# Reshaping a minibinder for a Deinococcus PTS EIIA type-4 domain

Target sequence: MSTAIVVVAHTQQLAQSVLELTLQMTRTPHQLWAVGGTDHGGVGTSAHKIEMALQEALEKHEGAVLLLDLGSACLNARIASEKFRDRPVYIAEAPLVEGTILAGVAAAAGEVPEVVKARAEEARNIRKVIGGLE

Starting binder, 84 residues: DKKFKSEKEQDKFAAKKFKKAKKVAKKNGIYDDDKINLGAFVGYMQAQIIAKTHSPKEAEEKFLKNLKRSIKIHGPDGDIDLSD

The predicted pose of the binder on its target:
Amino acid sequence: MSTAIVVVAHTQQLAQSVLELTLQMTRTPHQLWAVGGTDHGGVGTSAHKIEMALQEALEKHEGAVLLLDLGSACLNARIASEKFRDRPVYIAEAPLVEGTILAGVAAAAGEVPEVVKARAEEARNIRKVIGGLE
Amino acid sequence: DKKFKSEKEQDKFAAKKFKKAKKVAKKNGIYDDDKINLGAFVGYMQAQIIAKTHSPKEAEEKFLKNLKRSIKIHGPDGDIDLSD
């Protein structure tokens, strides 16, 4: 009950799909939120939707780590996070899929928000195209 | 305990742990190859990260702890055998 993961993407379907993949590994639905799309259902993000997800998550958890699909989500994520600057709310600099999975595993293990952020950000150095993974 | 000698040795460690995770998952009753491969890659990511800051002995211990947790989540109930 310490860290929530908020997946932010330019479509709700992308955010939800990343959440669902992460759940295959963590089985912790109470720790994961998926947010995407504009207020009117278009491609983009909404500071309001992100804020609402953060409000719900922070009622249940001590802090939150946001994962973004693209840097164009960053402004709205920062705007939403400012409403909770008295809480440990972090935006992770990480690739969306690997970062969310590593964050999810850390959160499921009970790690605090600062550690969950760090685990997500370690994904920046993970390579997908390597030998020896057969 | 001394750290890994290089990134190359860290990568070798992680690749070996990917293979071990697959074998141990099968030994413990997980037979869906796609689920095994996904879980093994998560183990690989964790092993690569752990190896950057820990000795080989510490990294092995942390990897095995993570592997046991994963098998407990995804495998049948019962004792878990981490040997390969």

The target is a PTS EIIA type-4 domain-containing protein from Deinococcus, possibly just one domain of it. The site combines nonpolar helical residues (L21, M25, I101, L102), charged neighbors such as E98, and a loop running from I126 to I130. The binder lays helix 2 across this surface, with helix 1 near the target's tail and helix 3 beside target M25 and R27.

All structures and binding outcomes here are computed, and none is measured. Each mutant is made from the best design so far, called the reference, and is compared with it. Replacements always refer to the binder.

## The edge of helix 3 and the face of helix 2

The bottom line on R69K is that predicted binding is unaffected. R69, in helix 3, rests against target A108, whereas lysine keeps the positive charge but finds no lasting partner. That contact seems to contribute little, and the starting design remains the reference.

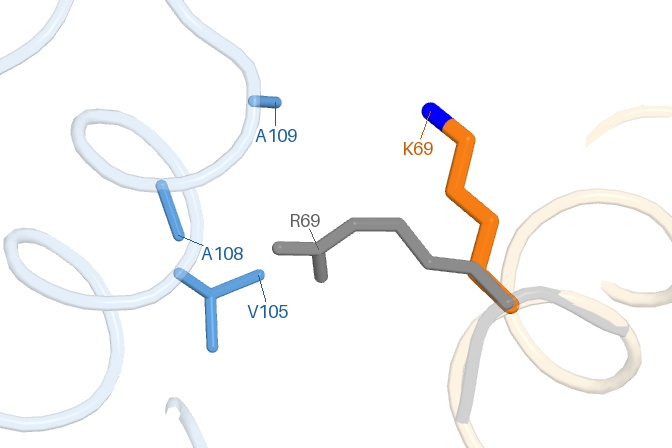
R69K near target V105, A108 and A109, with the old side chain in gray, the new one in orange and target residues in blue. The close-ups each come from a single predicted structure, whose polar contacts are dashed; the text follows the consensus of the predictions, so the two can differ.

For M45I+Q48E, the computed change in binding is a large decrease. In helix 2, M45 reaches target E98, L102 and I126, and Q48 also leans on I126. The mutant cannot be placed reliably, so its contacts are unknown. Branched isoleucine may fit poorly where flexible methionine fits, or the added negative charge may be unwelcome, but the pair does not separate these possibilities.

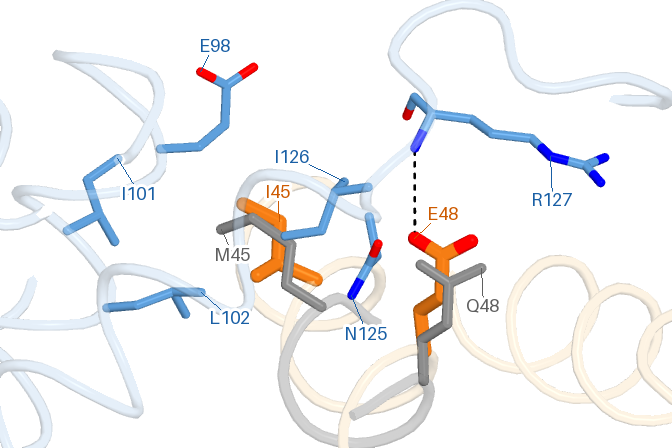
M45I+Q48E with target E98, I101, L102, I126 and R127.

With V42L+Y44W, predicted binding stays about level with the reference. Both replacements enlarge helix 2 side chains. L42 keeps valine's contact with target M25 but trades I101 for V105, while W44 covers target I130 and L133 as tyrosine does. Binder K52 gains target N125, and binder M45 loses L102. The extra bulk appears to rearrange the packing without improving it, and neither replacement is kept.

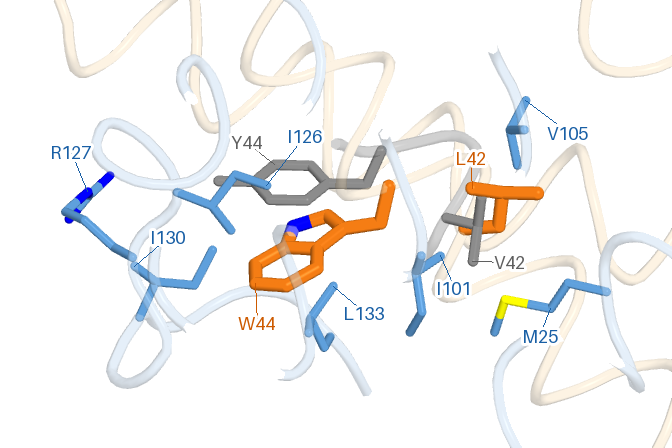
V42L+Y44W with target M25, I101, V105, I130 and L133.

F18Y+M45P gives a binder that is likely far looser than the reference. F18, in helix 1, originally lies against target L133 and E134, but the mutant yields no dependable complex to inspect. Proline lacks a backbone NH and tends to disrupt helices, which makes the replacement of M45 the natural suspect. An effect of the new hydroxyl on residue 18 cannot be excluded.

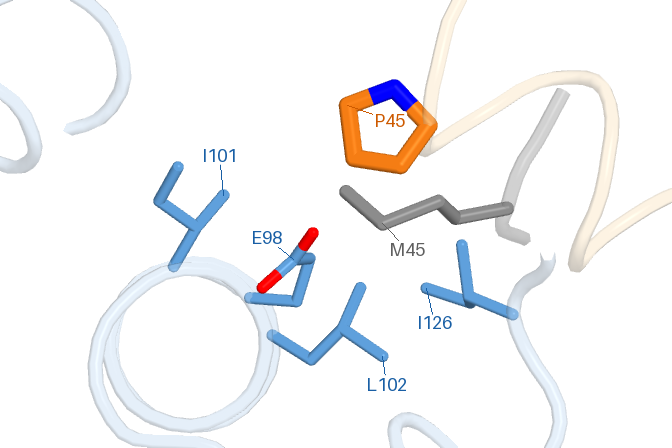
M45P with target E98, I101, L102 and I126.

The binder is next changed by R69P, with no net effect on modelled binding. Proline gives up target A108. Nearby, binder I73 loses target R27 and binder H74 stops nestling against M25, while binder E7 and Q48 gain target R127 and binder M45 gains I101. These shifts may offset one another. Even proline is tolerated at this edge, though it is not adopted.

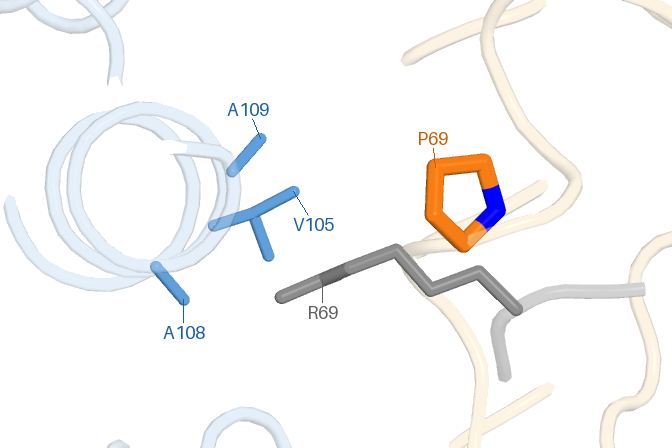
R69P near target V105, A108 and A109.

R69Q+H74N leaves predicted binding essentially where it is. Q69 has no persistent target contact. At the end of helix 3, H74 hydrogen bonds to the backbone of target Q24 and M25. The smaller N74 keeps the M25 bond and uses its own backbone to bond with target R27, and binder I73 picks up T26. This looks like an even exchange, and the reference is unchanged.

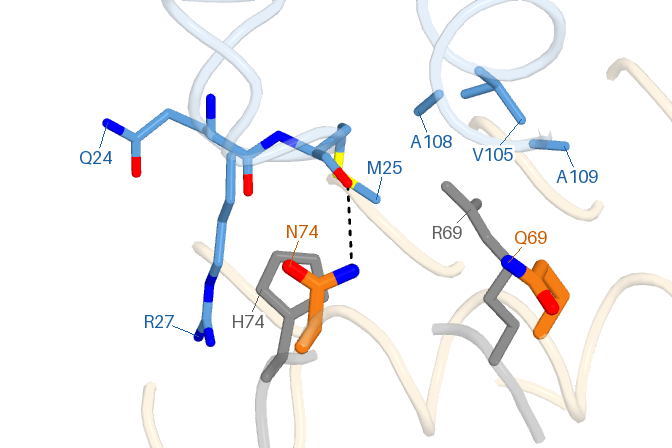
R69Q+H74N with target Q24, M25, R27 and A108.

## Along the length of helix 2 and its neighbors

For F41Y, the computed change in binding is an increase. F41, in helix 2, makes a nonpolar contact with target L133, whereas Y41 hydrogen bonds to target E98. Tyrosine differs only by a hydroxyl, so the gain plausibly comes from giving the ring a polar tip where the target offers an acceptor. F41Y is carried into the new reference.

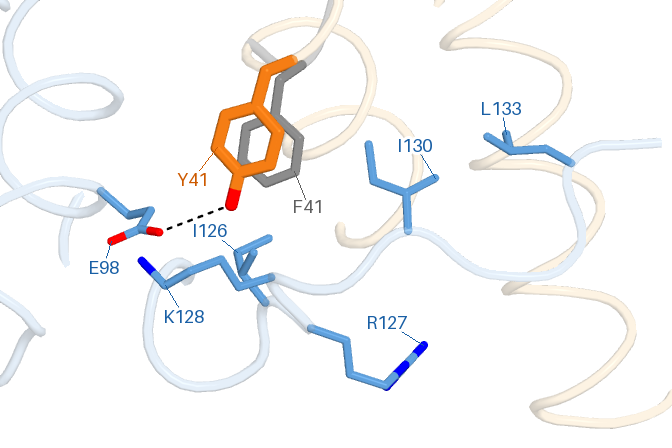
F41Y with target E98, K128, I130 and L133.

With G39I+H74N, predicted binding improves on that reference. Residue 39, in helix 2, only grazes target M25 before and after. N74 gives up histidine's bond to the M25 backbone and its packing against M25 and R27, retaining only faint contact. The visible gain is at binder I73, which settles against target M25 and T26.

Replacing glycine may also steady helix 2, but the contacts do not show which replacement is responsible. Both are carried forward.

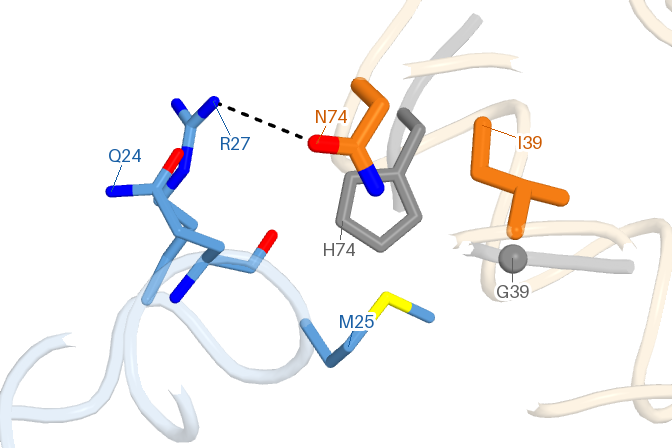
G39I+H74N with target Q24, M25 and R27.

I50E+N66H makes a binder that is likely tighter than the reference. Neither original residue engages the target consistently. E50, in helix 2, now forms a salt bridge with target R119, which H66 in helix 3 just brushes. Binder Q46 also hydrogen bonds to R119, binder I49 rests against it, and binder K52 meets target N125.

An acid facing an arginine is an appealing explanation, although E50 is not tested alone. Both replacements join the reference. In this complex, binder Y41 bonds to the backbone of target K128, and binder I39 sits against M25.

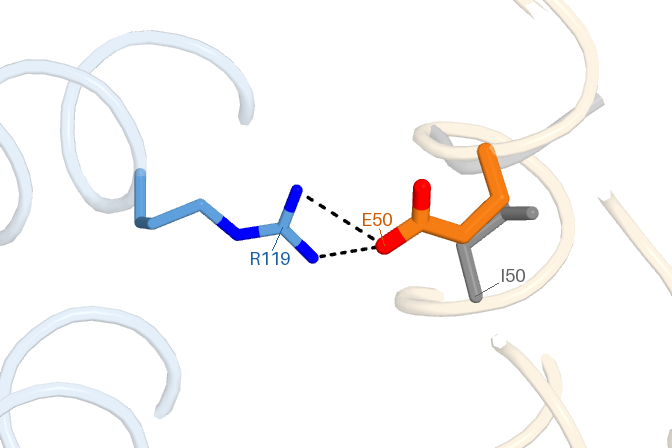
I50E with target R119.

## The target loop and the patch around M25

The binder is changed by Y44W+K52Q, and modelled binding is impaired. Y44 touches target I130 and hydrogen bonds to the R127 backbone. Tryptophan spreads over I126, I130 and L133 but loses that bond, while Q52 swaps lysine's packing against target N125 for a bond to its backbone.

Binder E7 and Q10 gain R127, yet the Y41 bond to target K128, the K35 bond to target Q24 and the F18 contact with target I130 disappear. Broader nonpolar coverage may not repay the disturbed polar contacts. The pair is dropped.

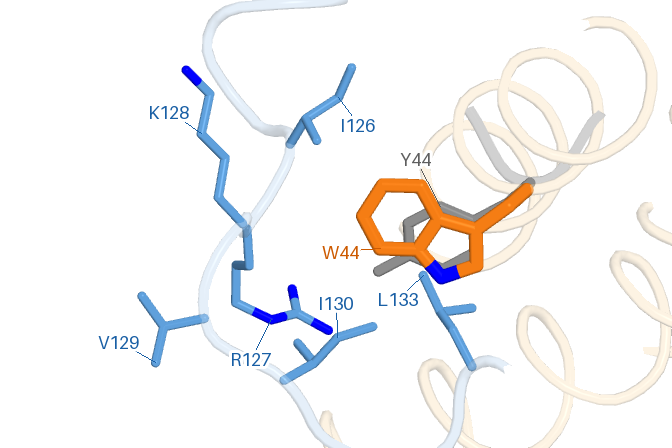
Y44W with target I126, R127, K128, I130 and L133.

The bottom line on S70V is poorer predicted binding. Serine in helix 3 hardly reaches target M25, and valine makes firmer contact. Binder F18 and Y44 also gain target L133. However, binder Y41 loses its bond to K128, Q46 its bond to R119, and R69 its contact with A109. Valine, which branches close to the backbone, may nudge the binder out of its better position.

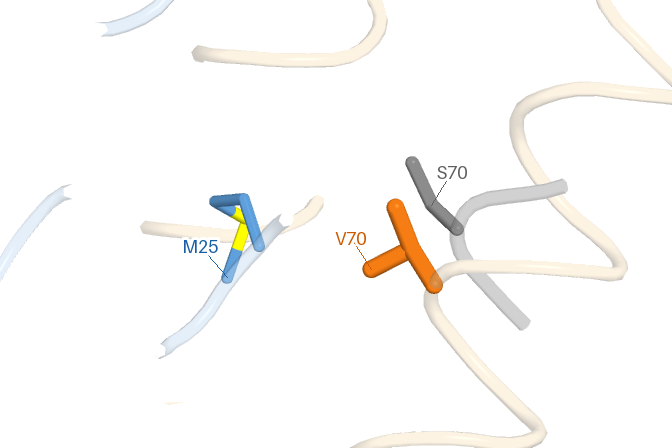
S70V with target M25.

For I39L, the computed change in binding is a decrease. Both isomers lie against target M25. Binder K35 loses its hydrogen bond to target Q24, and binder Y41 turns from the K128 backbone to E98. Side-chain shape may influence how helix 2 sits, but the local contacts do not explain the decline. Isoleucine stays.

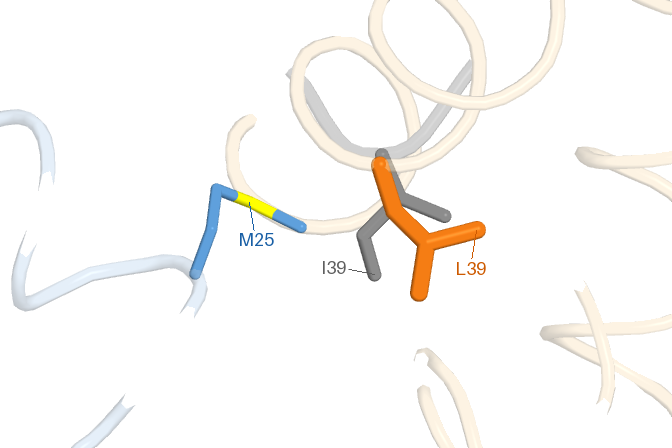
I39L with target M25.

With K23R+S70L, predicted binding holds about steady. Residue 23, in helix 1, stays clear of the target, while L70 reaches target M25 more fully than serine. Binder F18 shifts from target I130 to L133, and Y41 again trades K128 for E98, so that switch need not be costly by itself.

Unlike valine, leucine leaves the Q46 bond to target R119 intact, which may explain the difference. Neither residue shows an advantage from added contact with M25, and this pair is not retained.

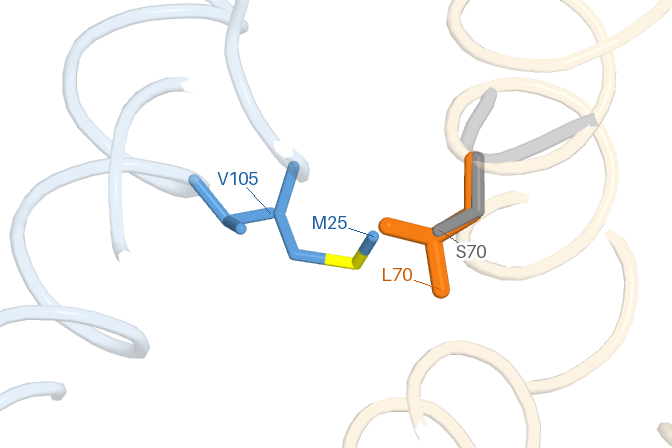
S70L with target M25 and V105.

## The loop-facing side, the outer surface and the R119 pocket

Y41F gives a binder that is likely much looser than the reference. Phenylalanine still touches target I130 and adds I126, but it cannot hydrogen bond to the K128 backbone. Binder D11 also loses its salt bridge with target R127, and binder Y44 and Q48 lose their bonds to the R127 backbone. This reversal isolates the hydroxyl and suggests that it helps hold a wider polar network along the loop.

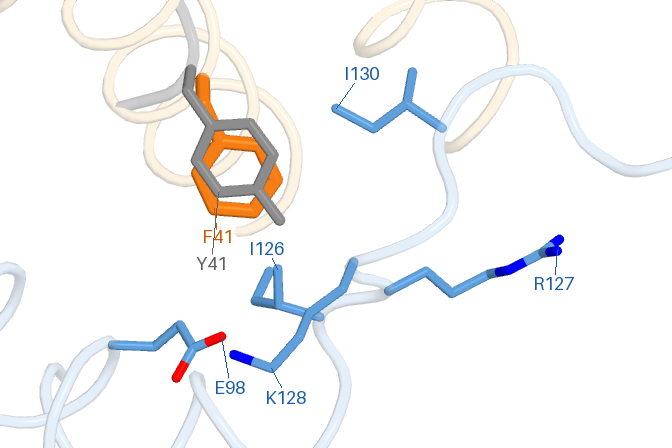
Y41F with target E98, I126, R127, K128 and I130.

The binder is changed by K23R+Y31K, with no net effect on modelled binding. Neither residue 23 nor residue 31, in a binder loop, has a stable target partner before or after. A salt bridge appears between binder E7 and target R127 without evident benefit. These positions seem tolerant, and the reference stands.

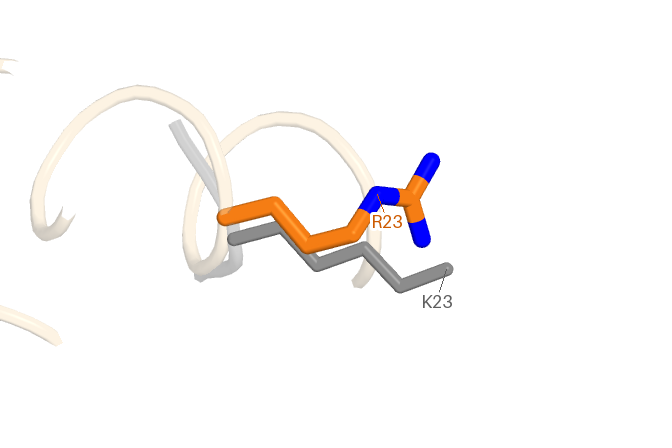
K23R, with no target residue close enough to be drawn.

The bottom line on I49N is much poorer predicted binding. I49, in helix 2, fits among target L102, R119, E122 and I126, while asparagine retains only E122. Binder F18 and Y44 gain target L133, but F18 loses I130, and the bonds from binder K35 to Q24 and Y41 to K128 vanish. A polar amide probably cannot replace a hydrocarbon chain that fills this pocket, whose charged residues also offer nonpolar stems.

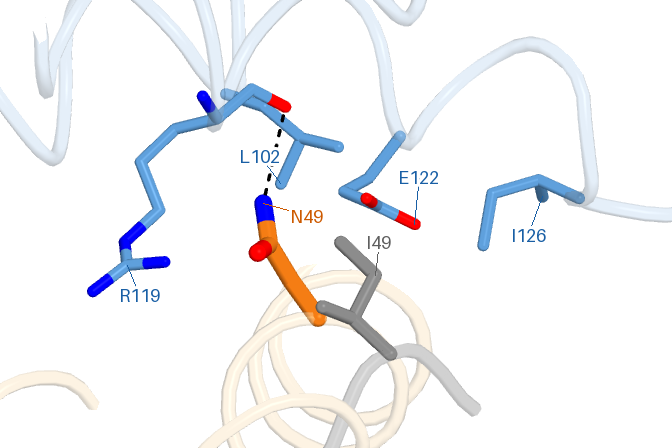
I49N with target L102, R119, E122 and I126.

For Q46N+N74D, the computed change in binding is a decrease. The shorter N46 in helix 2 still hydrogen bonds to target R119, and D74 turns a faint contact into a salt bridge with target R27. Meanwhile, binder M45 loses target I101 and binder K52 loses N125. Shortening residue 46 may pull helix 2 out of place, or the new charge pair may tug on the binder. The pair is not kept.

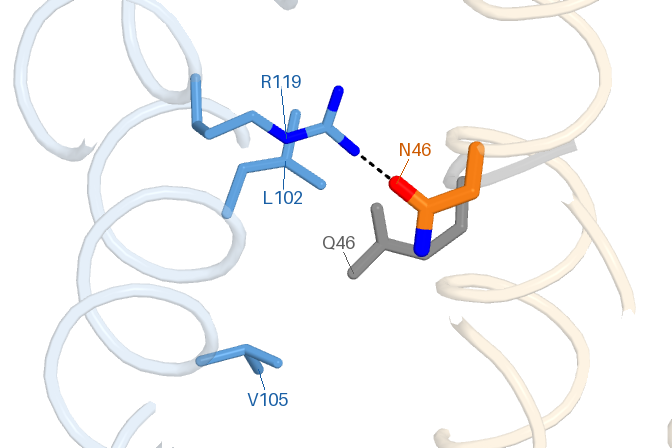
Q46N with target L102, V105 and R119.

## What the target wants

The best design overall is the one reached with I50E+N66H. It carries G39I+F41Y+I50E+N66H+H74N and is predicted to bind far better than the start, with a confidently modelled interface.

Its sequence: DKKFKSEKEQDKFAAKKFKKAKKVAKKNGIYDDDKINLIAYVGYMQAQIEAKTHSPKEAEEKFLKHLKRSIKINGPDGDIDLSD

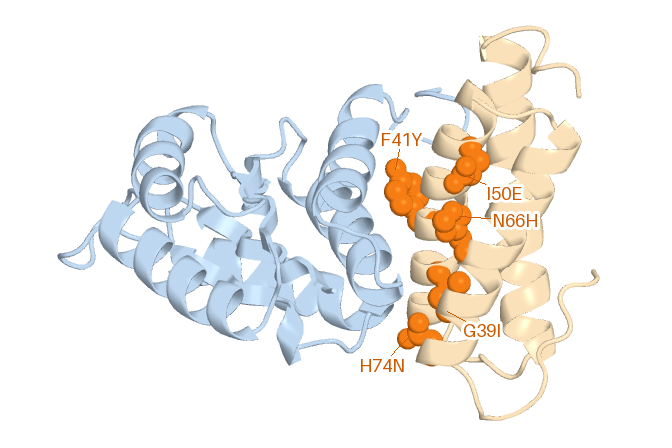
The whole final complex, with the target in pale blue, the binder in pale orange and side chains that differ from the start as orange spheres.

The predictions favor a nonpolar face on binder helix 2. L38, I39 and V42 cover the target's M25 patch, M45 reaches I101, L102 and I126, and I49 fills the pocket beside R119. The evidence is most direct for isoleucine over asparagine at 49 and over leucine at 39. Both mutants that replace M45 fare very badly, though each carries a second replacement.

Around that face, the predictions favor well-placed polar groups. The clearest is the hydroxyl of binder Y41, which can reach target E98 or the K128 backbone. Binder D11, Y44 and Q48 hold target R127, while binder Q46 and E50 offer an amide and an acid to R119. On helix 3, I73 lies against target M25, T26 and R27, whereas position 69 tolerates very different residues.

The predictions argue against removing the hydroxyl at 41, putting a small polar residue at 49, placing valine at 70 or, less certainly, putting proline in the middle of helix 2. Extra bulk or another salt bridge is no assurance of tighter computed binding, especially when it disturbs contacts elsewhere.